# Side-chain swaps in a minibinder against a bacterial response regulator

The target is a bacterial response regulator receiver domain-containing protein.

Target sequence: MKDQIQPLQILLLEDDDADVKAVQRTFKKAKIANPIIRAVDGVEGLEILRGTNGREKLNMPYLVLVDLNMPRMGGIDFIRELRADEELKKTIVFILTTSKSQEDKAKAYDLNVAGYIVKEVAGQDFLRLVELVDAYWRIVELPD

Starting minibinder sequence: PRYRPPTIIIEPDDEKGVYRATFIYWPRGAKEPRVKILEVPKEEGVREFYSRVYEVRRELFALM

Predicted structure:
């Protein structure tokens, strides 16, 4: 019995370099080896997921962490594009954002996101939500 | 496999002084979503808050 499920890749959509560096430092500090692939907005995110515009396509397993406020294509519009794409519509999405607005929360719910996390509360522990997503797909936390 | 995992909203509520997790989920056979709310005083810290979030998530997952 060898070869477990590959580590989950994290596609991080975030336009603020300081926030990206903070996330990367948090992963390193927590000794989390999951690869982080950064996109600056929803357009670049889609190019990575689709392997278009010269980008190498990101292969499963992965999930998306997305901020709502980004240039060109924000997080809500990005998720709408995912849900409209037959190959991407089941993509697991967590929103990590400063927005506390009820409108944004309602839109996120309607788009079937796995989580909506206000950055103030994220801390290092939000990564266990990522692990629970893996267990939903019958990976690490529920060995048979 | 299930294609609709629970949705979890995690946010602070500064007026009540709590961290809040709102779980929206579908128990086996349910036609409508159910909602569970967990609130933990901020004084208990983010680590304790997430510990309880994970306990609730596991309990709800068993119902689906």
């Amino acid at each position: 019995m060898k070869d477990q499920i590959q580590p989950l890749q994290i596609l991080l959509l975030e336009d603020d370099d300081a926030d990206v560096k903070a996330v990367q430092r948090t992963f390193k500090k927590a000794k989390i080896a999951n690869p982080i692939i950064r996109a600056v907005d929803g357009v670049e995110g889609l190019e990575i997921l689709r392997g278009t515009n010269g980008r190498e396509k990101l292969n499963m397993p992965y999930l998306v962490l997305v901020d709502l406020n980004m240039p060109r294509m924000g997080g809500i519009d990005f998720i709408r594009e995912l849900r409209a794409d037959e190959e991407l519509k089941k993509t697991i999405v967590f929103i990590l954002t400063t927005s506390k607005s009820q409108e944004d929360k309602a839109k996120a719910y309607d788009l079937n996101v796995a989580g909506y996390i206000v950055k103030e509360v994220a801390g290092q522990d939000f990564l266990r939500l990522v692990e629970l997503v893996d267990a939903y797909w019958r990976i690490v936390e529920l060995p048979d | 496999p299930r294609y609709r995992p629970p949705t979890i909203i995690i946010e602070p509520d500064d007026e009540k002084g709590v961290y809040r997790a709102t779980f929206i989920y579908w128990p086996r056979g349910a036609k409508e979503p159910r909602v569970k709310i967990l609130e933990v005083p901020k004084e208990e810290g983010v680590r304790e808050f997430y510990s309880r979030v994970y306990e609730v998530r596991r309990e709800l997952f068993a119902l689906m």

All structures and binding effects described here come from computation, not from measurement.

## Helix 1 and the N-terminal loop

Trial 1 makes the swap Y50F in the binder's helix 1 and comes out far behind the starting design in the prediction. The tyrosine rests against target V121, D125 and F126 and forms a hydrogen bond with the V121 backbone. With phenylalanine, the binder cannot be placed reliably on the target. Since only the hydroxyl is removed, that hydrogen bond probably helps to position the helix. The starting design remains the parent sequence, the best design so far and the basis for the next swap.

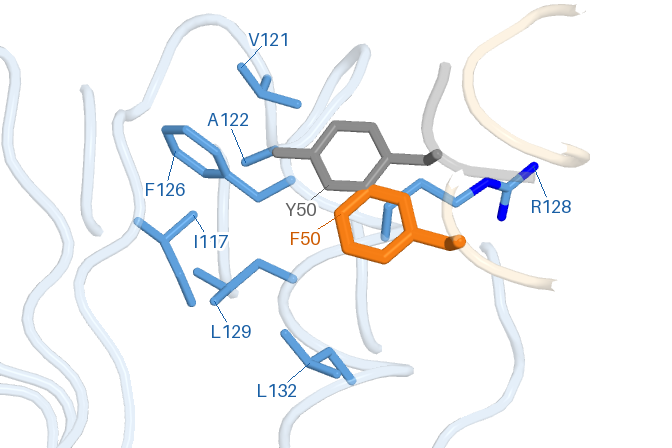
Y50F, with the old side chain in gray, the new one in orange and target residues, including V121, F126 and L129, in blue. Throughout, dashed lines are the polar contacts of just the one model drawn; the text follows the consensus of the predictions, so the two can differ.

In trial 2, R47N in the same helix leaves predicted binding about the same. The arginine only grazes target D125, and asparagine finds no lasting partner. Binder Y50 also loses contact with target D125, and binder Y54 with target R128, so these contacts appear dispensable here. The swap is not kept.

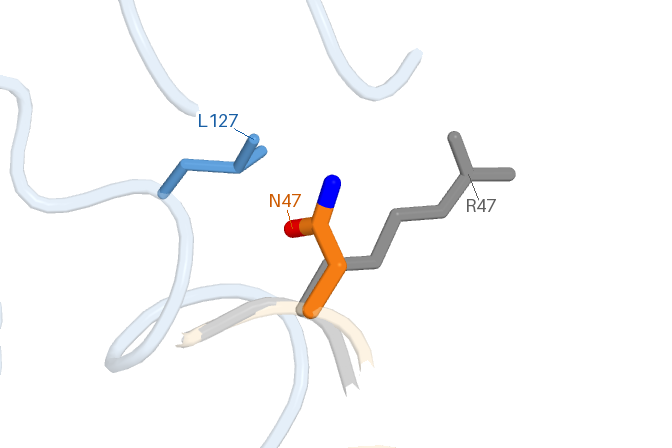
R47N near target L127, with the old binder superimposed on the new pose.

R2L, in the binder's N-terminal loop, performs on a par with the parent sequence in silico in trial 3. Neither side chain engages the target consistently, which may be why exchanging a charge for a hydrophobic group matters so little. R2 stays.

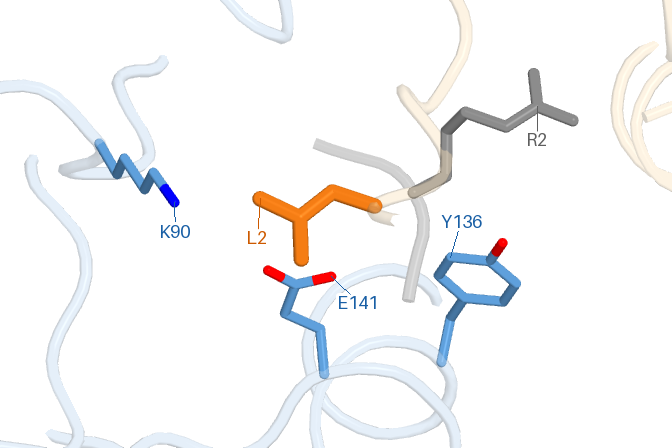
R2L with target K90, Y136 and E141.

Trial 4, Y50Q in helix 1, is predicted to diminish binding. Glutamine lies against target R128 but reproduces neither the hydrogen bond to target V121 nor the ring's packing, and binder Y54 loses its own contact with R128. Polarity alone seems a poor substitute for tyrosine's reach and shape, and Y50 is retained.

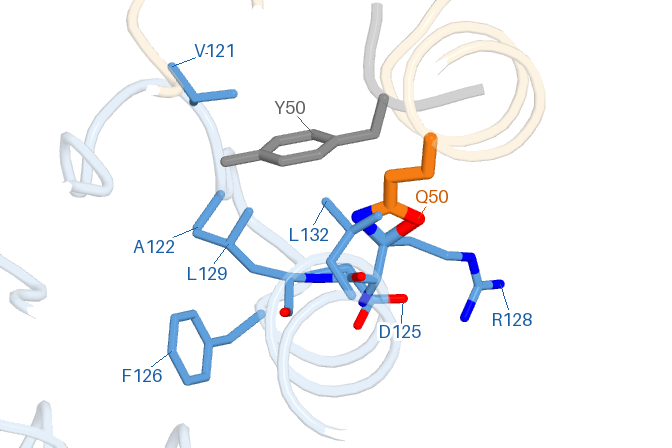
Y50Q among target V121, D125, F126 and R128.

The loop swap Y3E makes no appreciable difference to the prediction in trial 5. Tyrosine merely brushes target Y136, and glutamate makes no persistent contact, so there is apparently little to lose or gain. The parent sequence is unchanged.

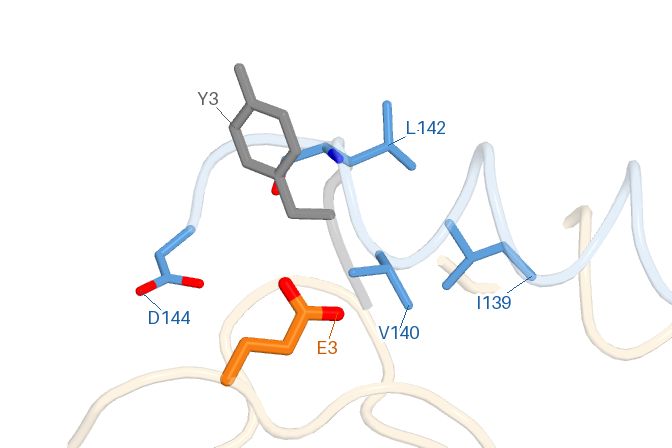
Y3E near target I139, V140 and L142, with the old binder overlaid on the new pose.

Trial 6 introduces P5T in the same loop and comes out ahead in the prediction. Proline sits against target Y136, while threonine keeps that contact and also reaches target A114, on the stretch that pairs with the binder's strand 1. The added packing, or release from proline's backbone constraint, may outweigh the loss of a hydrogen bond between binder R4 and target N112. P5T enters the parent sequence.

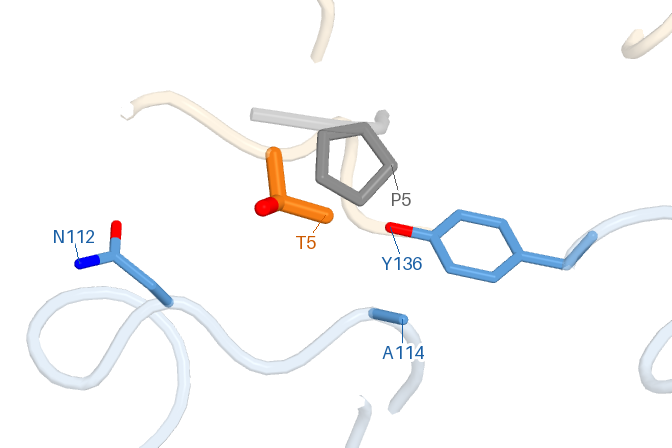
P5T beside target N112, A114 and Y136, with the old binder superimposed on the new pose.

## Strand 1 and the target's helical face

With P12A, in binder strand 1, the design in trial 7 is expected to be a much weaker binder. Proline nestles among target K100, V118, E120 and V121, whereas the alanine variant has no dependable binding pose. Alanine may give up proline's packing and rigidity without offering anything in exchange, although no reliable contacts are available to confirm this. P12 stays.

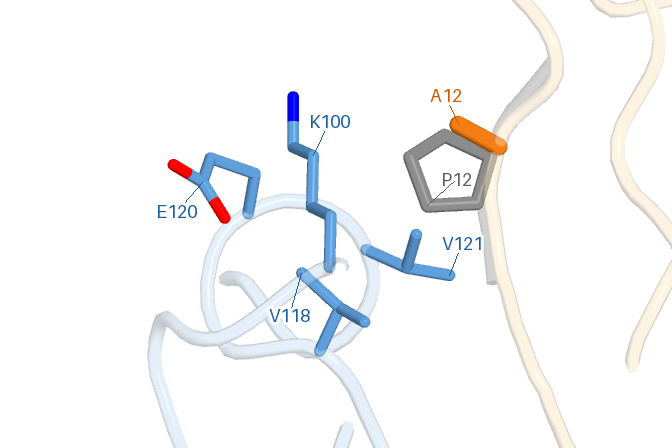
P12A with target K100, V118, E120 and V121.

In trial 8, R57M in helix 1 is predicted to boost binding greatly. In the parent sequence, arginine leans on target Y136. Methionine contacts target L132 and A135 as well, and its flexible, uncharged side chain plausibly suits this hydrophobic helix face better. Elsewhere, binder P6 gains a hydrogen bond from its backbone to target Y136, binder R47 meets target R128, and binder Y50 meets target L132. Part of the benefit may therefore come from a closer fit overall. R57M is carried forward with P5T.

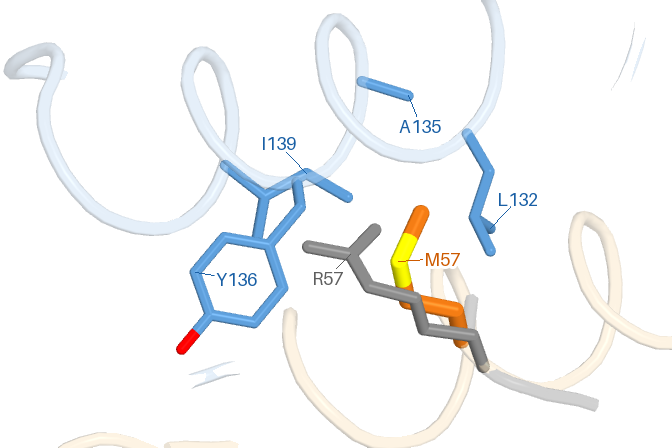
R57M against target L132, A135, Y136 and I139.

P6L, in the loop just before strand 1, outperforms the parent sequence in silico in trial 9. Leucine preserves the backbone hydrogen bond and packing with target Y136 but gives up proline's contact with target V140. The gains lie elsewhere, as binder T7, I9 and F61 now rest against target Y109, K105 and V140, respectively. A less constrained loop may let both strand and helix settle onto the target. The parent sequence becomes P5T+P6L+R57M.

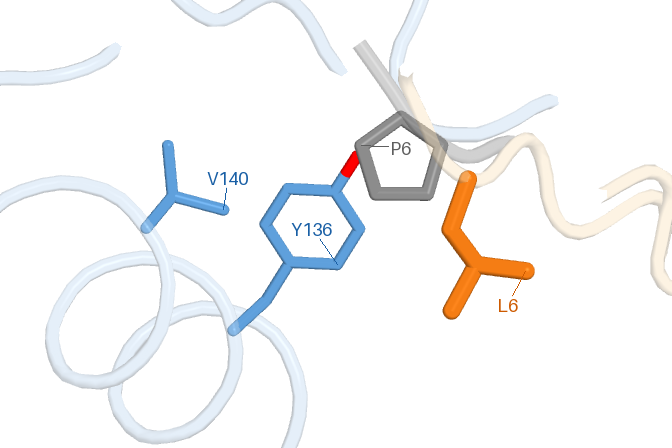
P6L beside target Y136 and V140.

Trial 10, Y50A in helix 1, falls far behind in the prediction. By now the tyrosine lies against target V121, R128, L129 and L132, while still hydrogen bonding to the V121 backbone. Alanine keeps only the R128 contact, and its methyl group probably leaves much of this largely hydrophobic site unfilled. The swap is discarded.

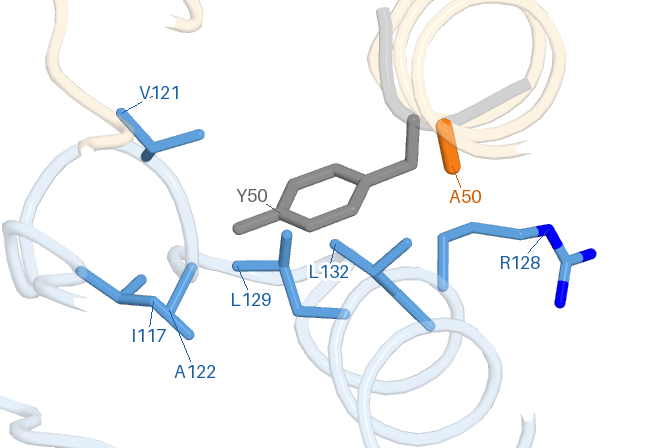
Y50A among target V121, R128, L129 and L132.

In trial 11, W26Y in the loop after binder strand 2 is predicted to have little effect. Either ring makes only glancing contact with target Y109, consistent with a peripheral position where ring size counts for little. W26 is retained.

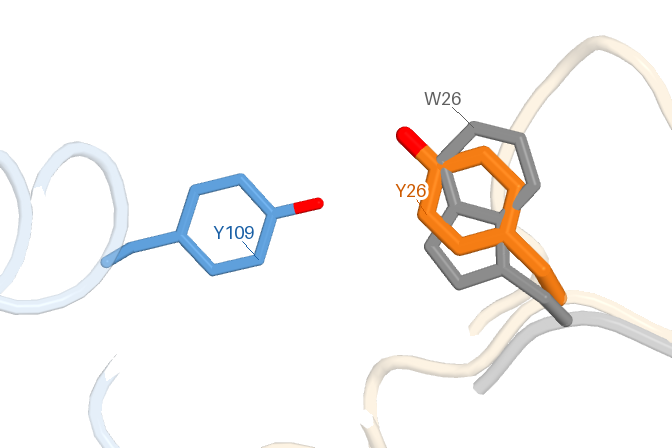
W26Y next to target Y109.

The N-terminal loop swap L6Y underperforms in silico in trial 12. Tyrosine contacts target V133, Y136 and W137 and forms a hydrogen bond with W137, but the backbone hydrogen bond to Y136 disappears and the binder shifts. Binder R47 and Y50 part from target R128, Y50 picks up target D125 and F126, and binder I10 reaches target L129. The bulky ring seems to gain its contacts at the cost of a less favorable overall placement, and L6 stays.

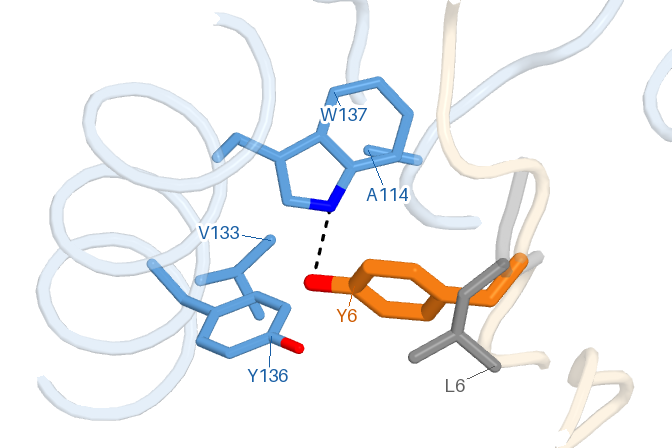
L6Y with target A114, V133, Y136 and W137.

Trial 13 places Y50E in helix 1 and is expected to give a weaker binder. Glutamate lies along target R128 and forms a salt bridge with it, while binder R47 loses its packing there. The charge pair apparently cannot replace tyrosine's backbone hydrogen bond to target V121 and its packing with target V121, L129 and L132. The parent sequence keeps Y50.

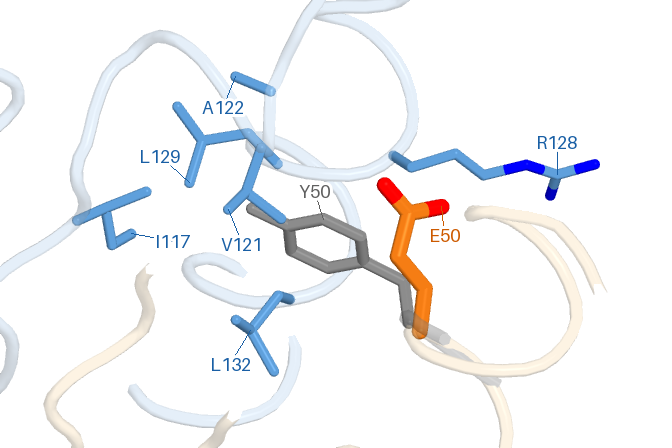
Y50E among target V121, R128, L129 and L132.

## Side chains along the paired strands

In trial 14, E11M in binder strand 1 comes out level with the parent sequence in the prediction. Glutamate forms a salt bridge with target K105 and touches target V118, whereas methionine packs against both. Nonpolar contact with the lysine's long side chain may offset the lost charge pair. The swap is not adopted.

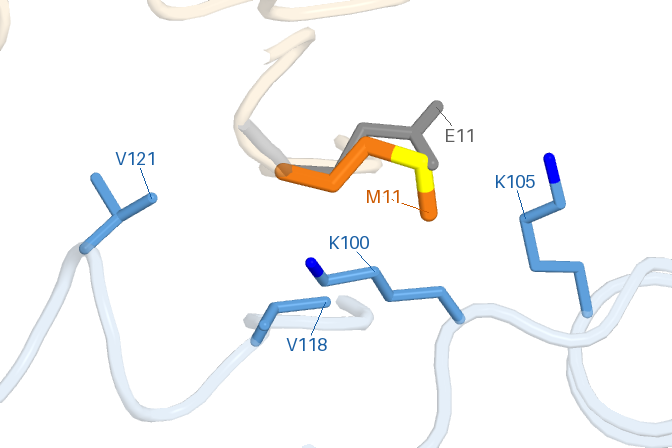
E11M beside target K105 and V118.

I9K, on the same strand, is predicted to diminish binding sharply in trial 15. Isoleucine fits against target K105 and Y116, and the lysine variant yields no trustworthy model of the complex. Likely causes are a positive charge placed next to K105 and the loss of a branched hydrophobic residue that favors strands. I9 remains.

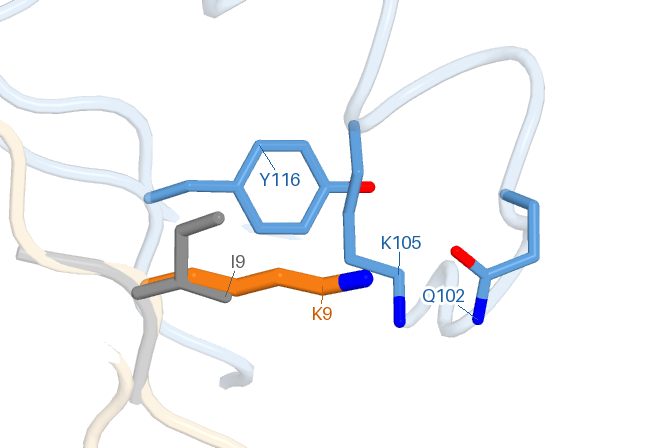
I9K near target Q102, K105 and Y116, with the variant overlaid on the earlier design's pose.

Trial 16, P12F in strand 1, roughly matches the parent sequence in silico. Phenylalanine only skims target K100, E120 and V121, where proline packs closely, and loses target V118. The salt bridge from binder K42 to target E120 also goes, as does the packing of binder Y50 on V121. However, binder Y19 and V46 now contact target Q124, with Y19 adding a hydrogen bond. This compensation may explain why phenylalanine is tolerated where alanine is not. P12 is retained.

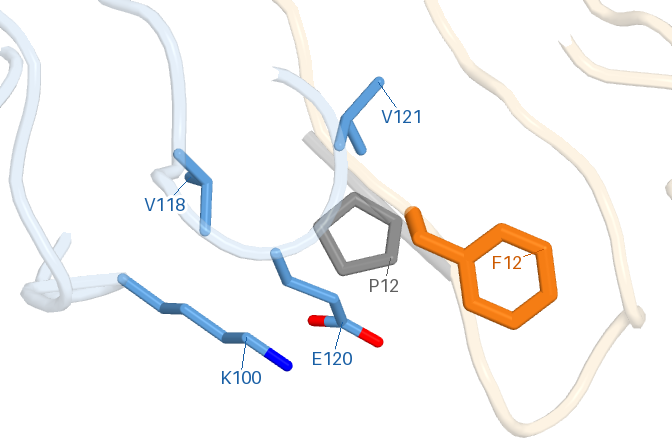
P12F with target K100, V118, E120 and V121.

In trial 17, the strand 1 swap I10W comes out behind in the prediction. The backbone hydrogen bonds to target Y116 and V118 survive, as does contact with target I117, but the side chain trades target V121 for L129 and L132. Binder Y19 also loses V121, while binder T5, V46 and Y50 gain target N112, Q124 and D125, respectively. The large indole may disturb the fit around V121 more than these additions repay. The swap is dropped.

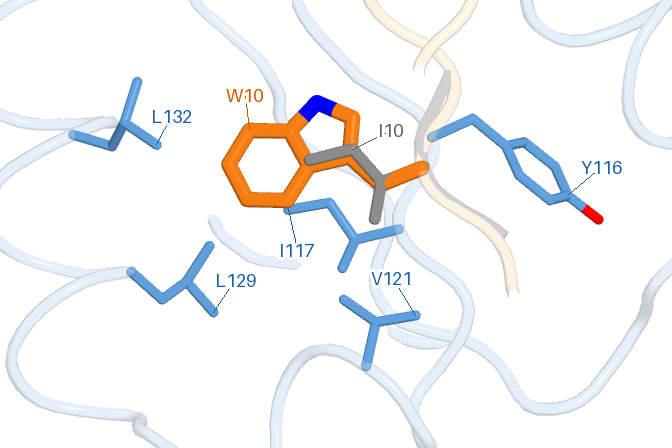
I10W among target I117, V121, L129 and L132.

## The interface as a whole

The best design is P5T+P6L+R57M. It is expected to be a much stronger binder than the starting design, and its interface is modelled with confidence.

Final minibinder sequence: PRYRTLTIIIEPDDEKGVYRATFIYWPRGAKEPRVKILEVPKEEGVREFYSRVYEVMRELFALM

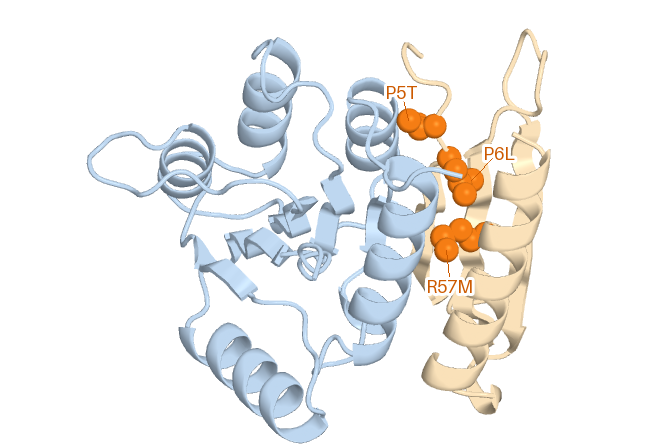
The final complex, with the target in pale blue, the binder in pale orange and the side chains of P5T+P6L+R57M as orange spheres.

The predictions favor a binder that pairs a strand with the target, joining the backbone of binder I8 and I10 to target A114, Y116 and V118. Along that strand they prefer isoleucine to lysine at position 9, beside target K105, and to bulky tryptophan at position 10. Position 11 accepts either a salt bridge or nonpolar packing. Position 12 suits proline and tolerates phenylalanine, but not alanine.

On binder helix 1, the predictions favor tyrosine at position 50, where it combines ring packing with a hydrogen bond to the target V121 backbone. Phenylalanine, alanine, glutamine and glutamate are all best avoided there. The largest predicted gain comes from hydrophobic methionine in place of arginine at position 57, facing target L132, A135 and Y136.

In the binder loop beside target Y136, threonine at position 5 and leucine at position 6 are favored over proline, whereas tyrosine at position 6 shifts the pose and is disfavored. The swaps tried at binder positions 2, 3, 26 and 47, each with little or no target contact at the time, leave predicted binding essentially unchanged.